The nanobody covers a largely helical patch on an anti-sigma factor antagonist from Actinomycetes, where hydrophobic side chains lie beside serines and other polar groups. Every structure and outcome described here is a computed prediction, and none has been measured in the lab.

Target sequence: MSTLTVTRRDSATGPVLDVTGSLDYDHASTLRHEVRLLALESGQCLSIDLSGLDFCDSSGISALLAARQHALAAGADIALLAVPANTLRIMSMVGLNRVFTIHPGTA

Starting nanobody: QVQLQESGGGLVQPGSSLRLSCAASGFTFSDYWMHWVRQAPGKGPEWVSIIHDESLFTNYATSVKGRFSISRDNPSKTLYLQMNSLRPEDSAVYYCARAKPFGDAPPNILELIDYRGQGTQVTVSS

Predicted starting complex, target first:
């Protein structure tokens, strides 16, 4: 059975969310909830580590866009780390690679 | 039953503007990303634009970027395309299209579409 786990850690530049499992229609609300709980400060960077991501659909991508909106509203940056190849191909096809900073591996 | 009804097309001169509308029914409009696609006579379909279900992201084909603007009004279940600085090359039937849920990358962006309307004709006079 697929699940989604989102855990928080901190880095020198801001909070990091480690996303593991299926980021999809049934589970995207978990990420949305964890993002809403963050107290981001201006100048920080929210990092979302997708190295544990097994699956992501359009609902998952919408949750990532909502996370971006949350960070930008606080005056913070956002970055995606270790986006799996299939997810990166979909994002590139629709042009999302131009709105997200995407890094290989963990920051 | 999914229904998409385009309107707002017409015959205009080069440099003119038009605003296309698309009325959606038979599905929860606010849950779906939406596209505009166009097809000129004797050519295959050409993707024009995409918009996120809550308008958090838009993108455009290179040929229309800077001239066209996609928008939506979720309460009224309506998709729009504002077309400025129209050129003869923009002449086509324009279709409102619904994105199917996507998790795997298909060969091209047109394969993300599951439904489209009957279209509205835009003709930019030469």
């Amino acid at each position: 059975m697929s699940t989604l786990t989102v855990t928080r850690r901190d880095s020198a530049t801001g909070p990091v969310l480690d996303v593991t499992g299926s980021l999809d229609y049934d589970h995207a609300s978990t990420l949305r909830h964890e993002v809403r709980l963050l107290a981001l400060e201006s100048g920080q960077c929210l990092s979302i580590d997708l190295s544990g991501l097994d699956f992501c659909d359009s609902s998952g991508i919408s949750a990532l866009l909502a996370a971006r909106q949350h960070a930008l509203a606080a005056g913070a940056d956002i970055a995606l780390l270790a986006v799996p190849a299939n997810t990166l191909r979909i994002m590139s096809m629709v042009g999302l690679n131009r709105v997200f900073t995407i890094h290989p591996g963990t920051a | 039953q999914v229904q998409l009804q385009e309107s707002g097309g017409g015959l205009v001169q080069p440099g003119s503007s038009l605003r296309l509308s698309c009325a959606a029914s038979g599905f929860t409009f606010s849950d779906y990303w939406m596209h505009w696609v166009r097809q000129a006579p004797g050519k295959g379909p050409e993707w024009v634009s995409i918009i996120h279900d809550e308008s958090l992201f838009t993108n455009y084909a290179t040929s229309v970027k800077g001239r066209f603007s996609i928008s939506r009004d979720n309460p009224s279940k309506t998709l729009y395309l504002q077309m400025n600085s129209l050129r003869p090359e923009d002449s086509a039937v324009y279709y409102c299209a619904r994105a199917k849920p996507f998790g795997d990358a298909p060969p091209n962006i047109l394969e993300l579409i599951d439904y489209r309307g009957q279209g509205t004709q835009v003709t930019v006079s030469s």

Numbering runs sequentially along each chain and follows no antibody scheme. At the outset, the nanobody's CDR1 and CDR2 loops meet the target around Ser62, Leu65 and Val94, while CDR3 covers the target's Ser58 and its helix from Asn86 to Val94. Each trial modifies the working design, the best so far, and is compared with it.

## Trial 1: Position 104

Leucine goes in place of Asp104, a CDR3 residue that only grazes the target's Asn86 and Ile90. The replacement is predicted to be harmless, but brings no gain and is not kept. Leucine makes the same faint contacts, probably burying too little surface to matter.

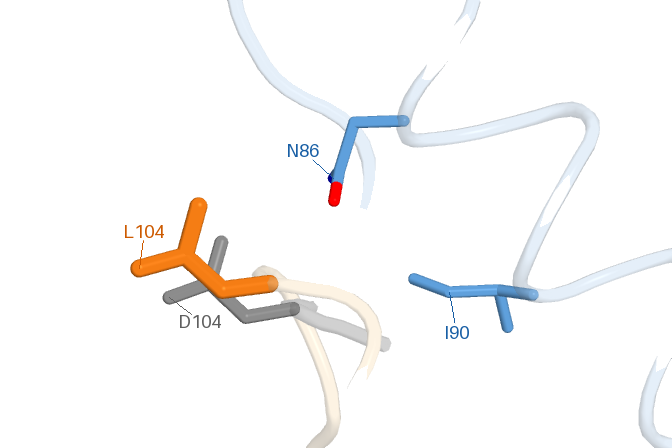
Leucine in place of Asp104 near the target's Asn86 and Ile90, with the old side chain gray, the new one orange and target residues blue. Here and below, any dashes link polar atoms that lie close in one sampled model; a bond that most other predictions lack is treated as absent in the text.

## Trial 2: Position 107

Pro107 in CDR3 brushes the target's Met93. With aspartate in its place, predicted binding is about the same, and the starting design stays. Aspartate is just as loosely engaged, suggesting that the proline ring is dispensable.

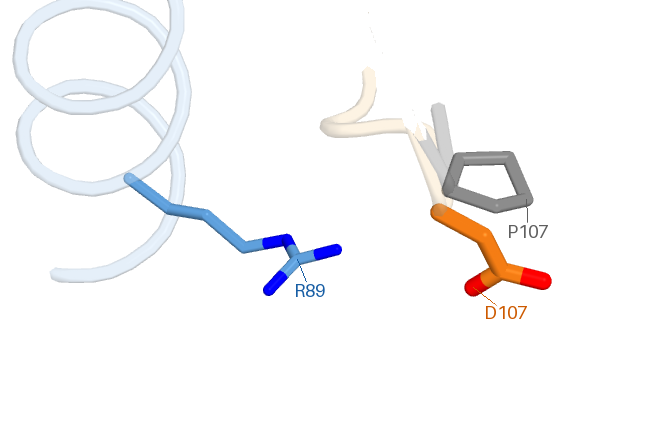
Aspartate in place of Pro107, shown with the target's Arg89.

## Trial 3: Position 57

This trial puts isoleucine in place of Phe57, whose ring reaches from CDR2 to the target's Leu65, Val94, Gly95, Leu96 and Val99. It is predicted to be tolerated, though it is not adopted.

Isoleucine holds on to Gly95, Leu96 and Val99. The nanobody's Trp33 and Asn59 now rest against the target's Val94, although Trp33 gives up Ser62 and Leu65. These gains and losses may cancel.

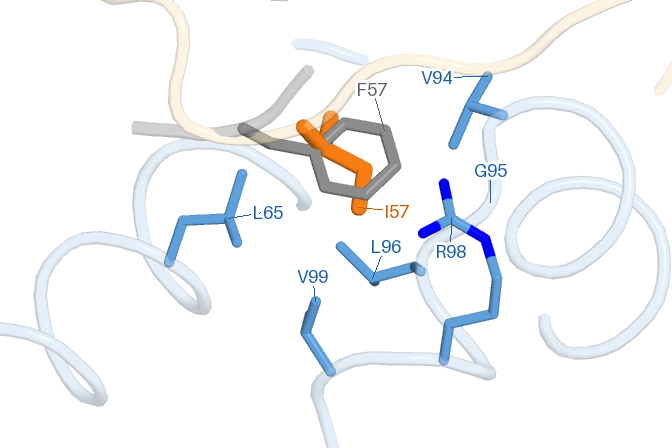
Isoleucine in place of Phe57, among the target's Leu65, Val94, Leu96 and Val99.

## Trial 4: Positions 107 and 111

Aspartate goes in place of both Pro107, which skims the target's Met93, and Glu111, a CDR3 residue with no lasting target contact. The ranking hardly moves, so neither is kept. Both positions remain peripheral, which probably explains the indifference.

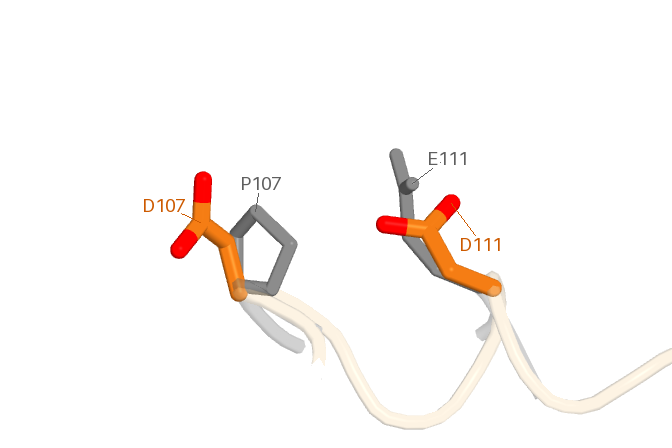
Aspartates in place of Pro107 and Glu111, with no target residue near enough to draw.

## Trial 5: Positions 50 and 104

Valine in place of Ile50, a CDR2 residue resting on the target's Val94, accompanies leucine in place of Asp104, at the fringe of the target's Asn86 and Ile90. Predicted binding is weaker, and the pair is dropped.

The shorter valine scarcely reaches Val94, and the nanobody's Phe102 loses its backbone hydrogen bond with the target's Ser58. Since Leu104 alone is harmless, looser packing at position 50 is the likely cause.

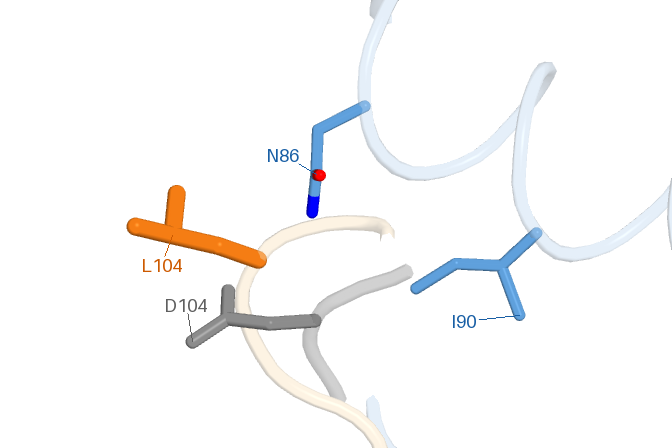
Leucine in place of Asp104, beside the target's Asn86 and Ile90.

## Trial 6: Position 57

Next comes tryptophan in place of Phe57, on the hydrophobic patch around the target's Leu65 and Leu96. This design ranks lower, so phenylalanine stays.

Tryptophan hydrogen-bonds to the backbone of the target's Val94 but no longer packs against that residue or Leu65, and the nanobody's Ile109 also loses Val94. The larger ring seems to fit less snugly.

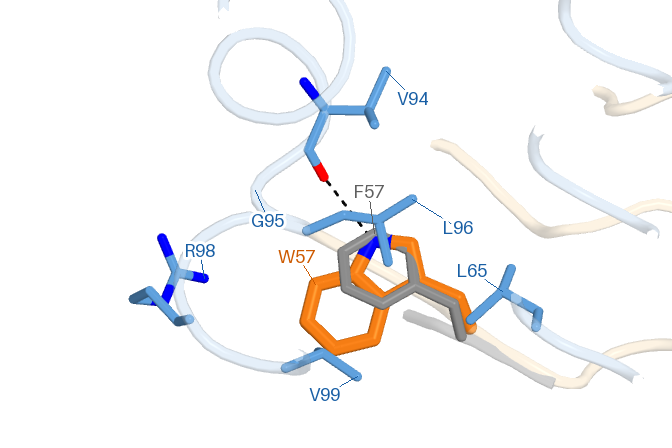
Tryptophan in place of Phe57, with the target's Leu65, Val94, Leu96 and Val99.

## Trial 7: Positions 52 and 107

Aspartate goes in place of both His52 and Pro107. The histidine, in CDR2, hydrogen-bonds to the target's Ser62 and lies against Ser62 and Leu65, while the proline grazes Met93. Predicted binding is far stronger, and both replacements enter the working design.

Asp52 retains only the Leu65 contact, but the nanobody's Glu54 gains a salt bridge with the target's Arg32, and its Trp33 settles against the target's Ser58. Asp107 stays marginal and changes little alone, which points to position 52. A smaller, acidic residue may let neighbors seat better while complementing Arg32's positive charge.

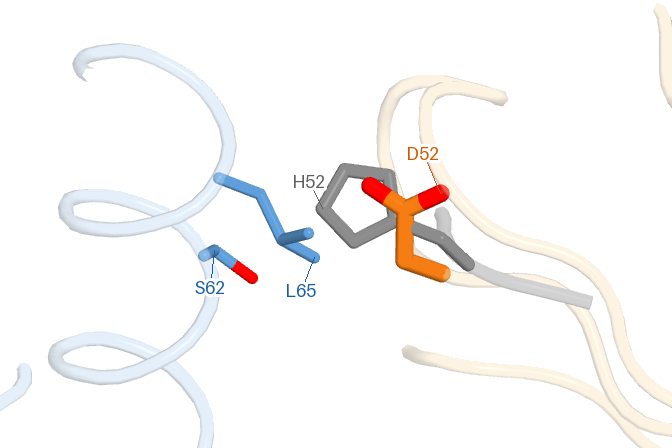
Aspartate in place of His52, next to the target's Ser62 and Leu65.

## Trial 8: Position 111

Aspartate in place of Glu111 shortens a side chain that has no steady partner on the target. Predicted binding is essentially unchanged, and glutamate stays. The charge is preserved and no contact appears, so the target probably senses little difference.

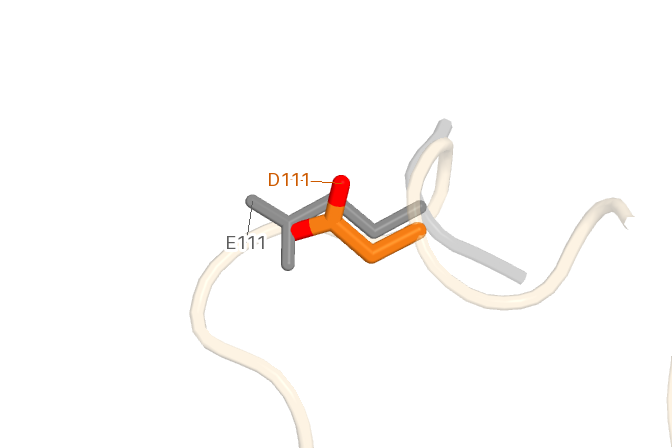
Aspartate in place of Glu111, with no target residue in drawing range.

## Trial 9: Positions 31 and 50

Leucine goes in place of Asp31, which hydrogen-bonds from CDR1 to the target's Tyr25, and in place of Ile50, which leans on the target's Val94. The pair is predicted to be harmless but is not carried forward.

Leu31 trades the hydrogen bond for packing against Tyr25. Leu50 keeps the Val94 contact, joined by the nanobody's Trp33. Unlike valine, leucine appears long enough for this spot.

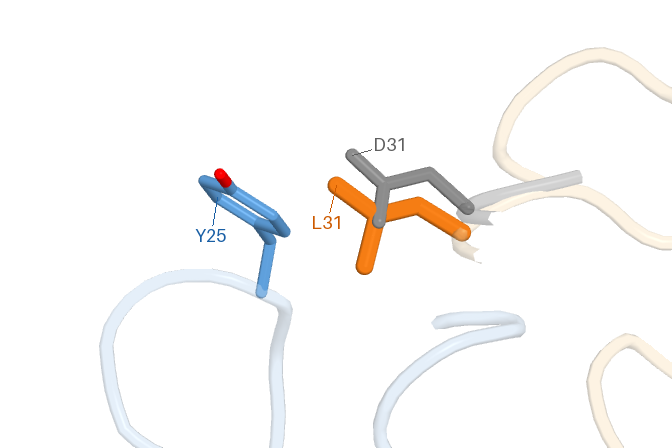
Leucine in place of Asp31, beside the target's Tyr25.

## Trial 10: Position 53

Asp53 in CDR2 hydrogen-bonds to the target's Ser62. With glutamate in its place, the design ranks about level, and aspartate is retained. The bond survives, suggesting that either length of acidic side chain can supply it.

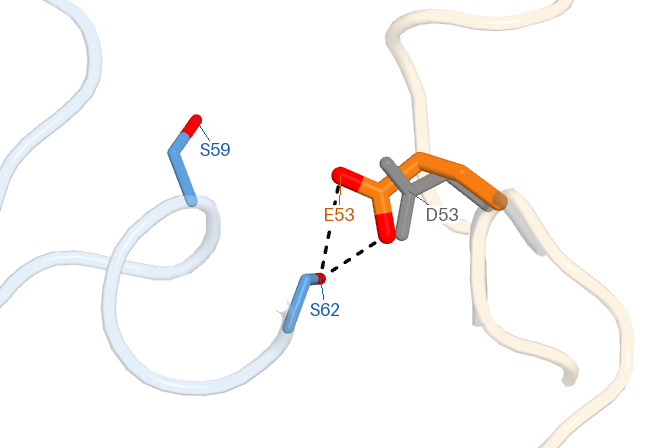
Glutamate in place of Asp53, near the target's Ser59 and Ser62.

## Trial 11: Position 52

Leucine is tried in place of Asp52, which sits against the target's Leu65. The replacement is predicted to be damaging and is discarded.

Leucine still touches Leu65, but the nanobody's Trp33 and Phe57 both lose it, and new packing elsewhere apparently fails to compensate. A hydrophobic side chain can cost more by unsettling its neighbors than it earns itself.

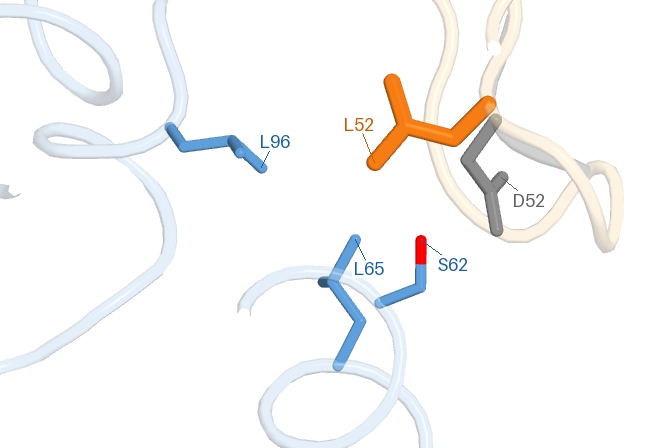
Leucine in place of Asp52, with the target's Ser62, Leu65 and Leu96.

## Trial 12: Positions 33 and 57

Leucine in place of Trp33 is paired with isoleucine in place of Phe57. The CDR1 tryptophan spans the target's Ser58, Ile61 and Leu65 and hydrogen-bonds to Ser62, while the phenylalanine covers the patch around Leu96. Predicted binding is far weaker, and neither is kept.

No reliable bound arrangement emerges. Isoleucine is tolerated in trial 3, so suspicion falls on losing tryptophan's broad ring and hydrogen bond, though that trial uses an earlier working design.

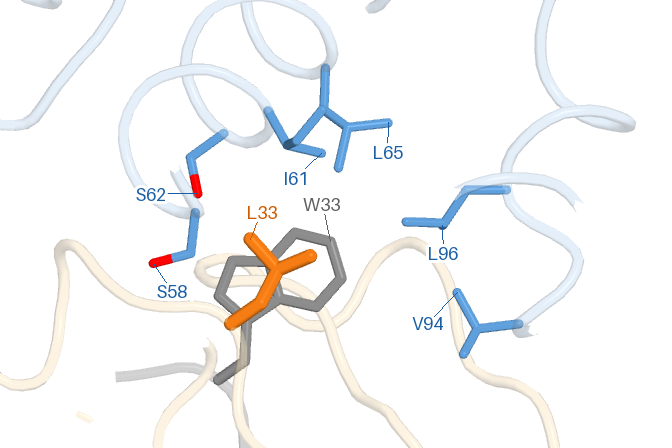
Leucine in place of Trp33, shown with the target's Ser58, Ile61, Ser62 and Leu65.

## Trial 13: Position 108

Aspartate goes in place of Asn108, a CDR3 residue in glancing contact with the target's Met93. It is predicted to be tolerated, and the working design stands. The contact stays faint, and added contacts from the nanobody's Trp33 and Ala105 evidently count for little.

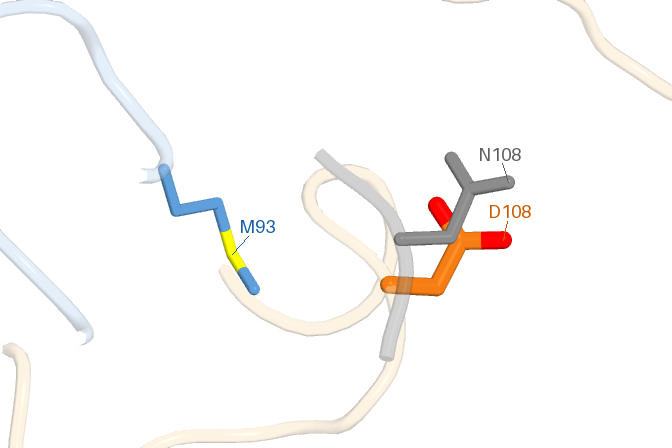
Aspartate in place of Asn108, near the target's Met93.

## Trial 14: Positions 52 and 107

Tyrosine in place of Asp52, which abuts the target's Leu65, comes with glycine in place of Asp107, which brushes its Met93. The design ranks far lower and is set aside.

Tyrosine presses against the target's Ser62 and Leu65. The nanobody's Asn59 gains a hydrogen bond to the target's Arg98, but the salt bridge to Arg32 disappears. The bulky ring may displace CDR2, although glycine's flexibility could also contribute.

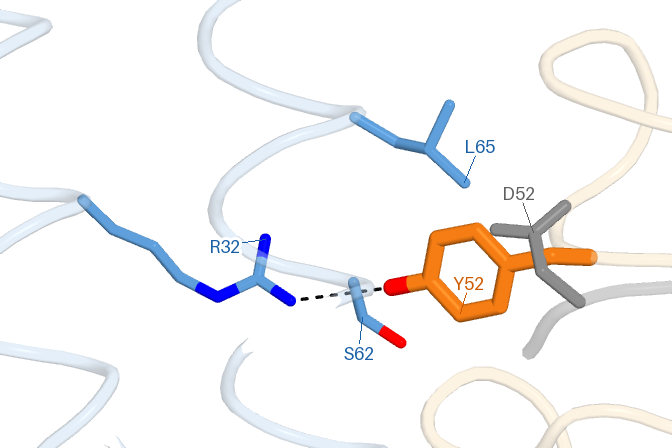
Tyrosine in place of Asp52, with the target's Arg32, Ser62 and Leu65.

## Trial 15: Positions 57 and 102

Isoleucine in place of Phe57, on the target's Leu96 patch, is combined with proline in place of Phe102, which lies in CDR3 against the target's Ser58 and Ile90. The pair is predicted to be very harmful and is dropped.

The nanobody cannot be placed with confidence. Proline removes an aromatic ring and restricts the backbone, a plausible cause, but its effect is not isolated here.

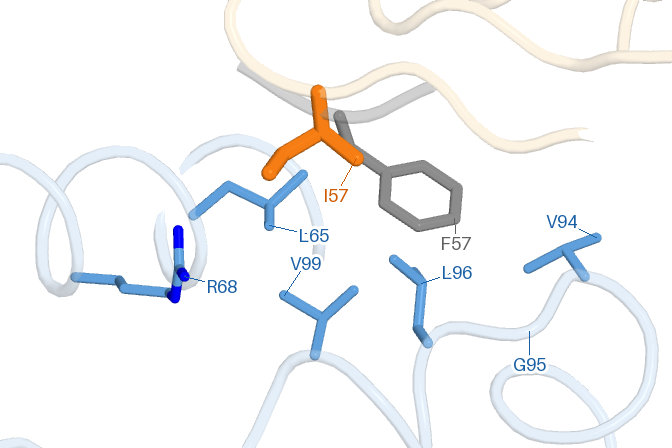
Isoleucine in place of Phe57, shown with the target's Leu65, Arg68, Val94 and Leu96.

## Trial 16: Position 56

Leu56 in CDR2 lies along the target's Leu65, Ala66 and Gln69. Asparagine in its place leaves predicted binding about the same and is not adopted. Only the Gln69 contact remains, so leucine's extra packing seems to contribute little.

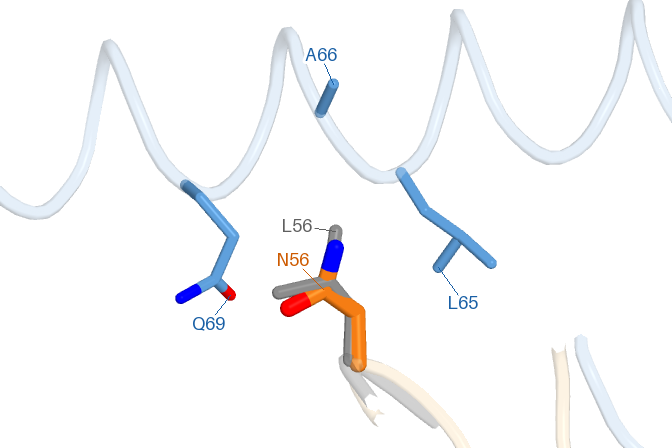
Asparagine in place of Leu56, beside the target's Leu65, Ala66 and Gln69.

## Trial 17: Position 99

Serine goes in place of Ala99, at the base of CDR3 and without stable target contact. The replacement is predicted to be advantageous and joins the working design.

Serine makes no steady contact either. However, the nanobody's Phe102 gains a backbone hydrogen bond to the target's Ser58, and its Ala105 meets the target's Ile90. The hydroxyl may help position the loop from within.

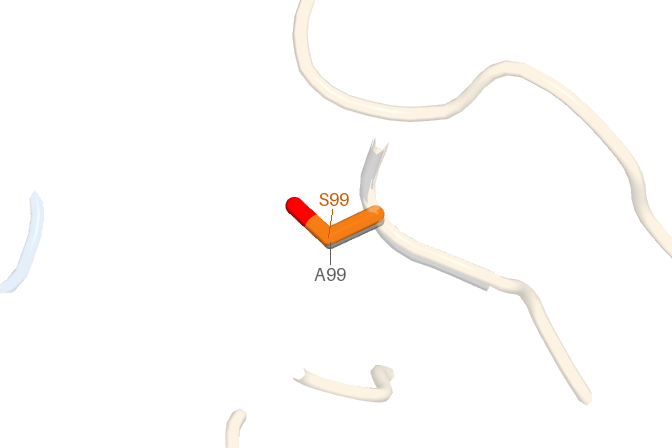
Serine in place of Ala99, with no target residue close enough to show.

## Trial 18: Positions 52 and 108

Valine in place of Asp52, against the target's Leu65, accompanies leucine in place of Asn108, at the edge of its Met93. Predicted binding is weaker, so neither stays.

Valine contacts the target's Ser62 and Leu65, while Leu108 remains marginal. The nanobody loses Asp53's hydrogen bond, Glu54's salt bridge and Trp33's hold on Leu65. That pattern implicates valine, without ruling out leucine.

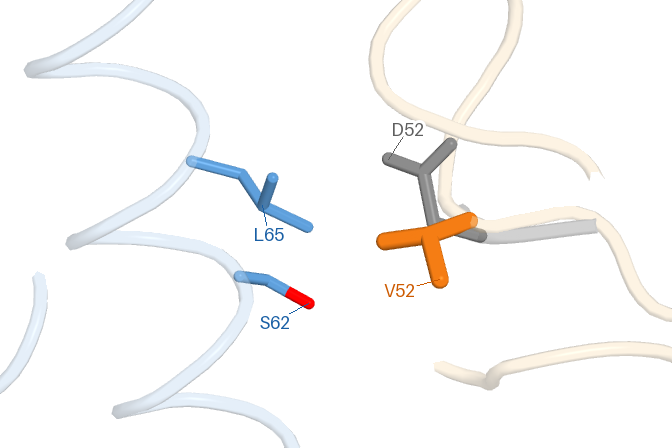
Valine in place of Asp52, next to the target's Ser62 and Leu65.

## Trial 19: Positions 104 and 111

Lysine goes in place of Asp104, which skims the target's Asn86 and Ile90, and aspartate in place of the unengaged Glu111. The design ranks about the same and is not kept. Neither residue gains a contact, which probably explains why even a charge reversal is tolerated.

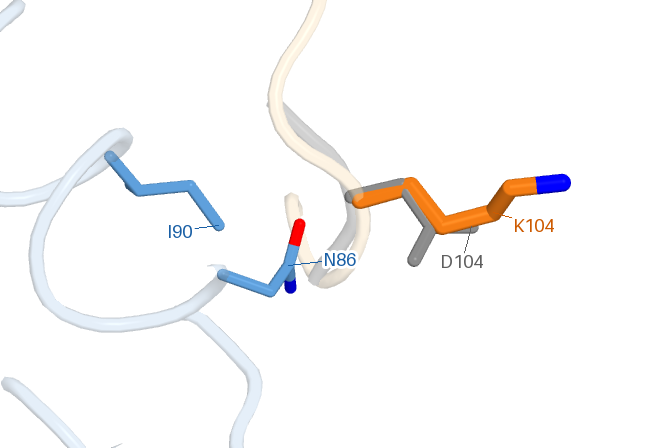
Lysine in place of Asp104, near the target's Asn86 and Ile90.

## What the predictions favor

The best design carries Asp52, Ser99 and Asp107, and its predicted binding is far stronger than the starting nanobody's.

Final sequence: QVQLQESGGGLVQPGSSLRLSCAASGFTFSDYWMHWVRQAPGKGPEWVSIIDDESLFTNYATSVKGRFSISRDNPSKTLYLQMNSLRPEDSAVYYCARSKPFGDAPDNILELIDYRGQGTQVTVSS

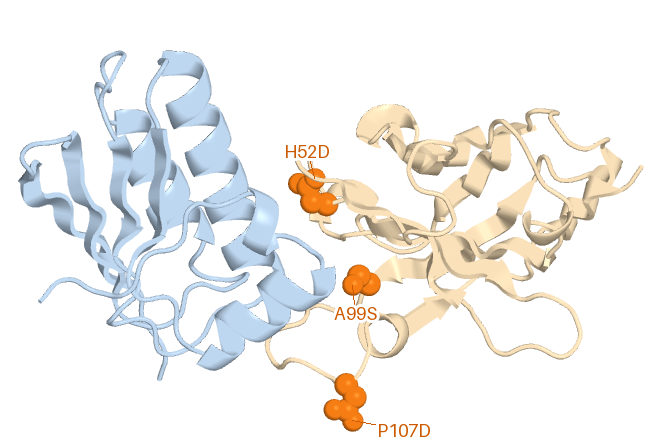
The final complex, with the target pale blue, the nanobody pale orange and side chains that differ from the start as orange spheres.

The predictions favor an aromatic core of Trp33, Phe57 and Phe102 over the target's Ile61, Leu65, Ile90 and Leu96, with isoleucine or leucine at nanobody position 50 to reach the target's Val94. Beside that core, they favor an acidic CDR2: a small aspartate at 52, either acid at 53 for the target's Ser62, and Glu54 for its Arg32. Serine at nanobody position 99 appears to help indirectly, while 56, 104, 107 and 111 show room for change.

The replacements to avoid in the nanobody, on these predictions, are hydrophobic or bulky residues at 52, a shorter side chain at 50 and tryptophan at 57. Isoleucine at 57 is tolerated alone, but designs that also give up the ring at 33 or 102 rank far lower.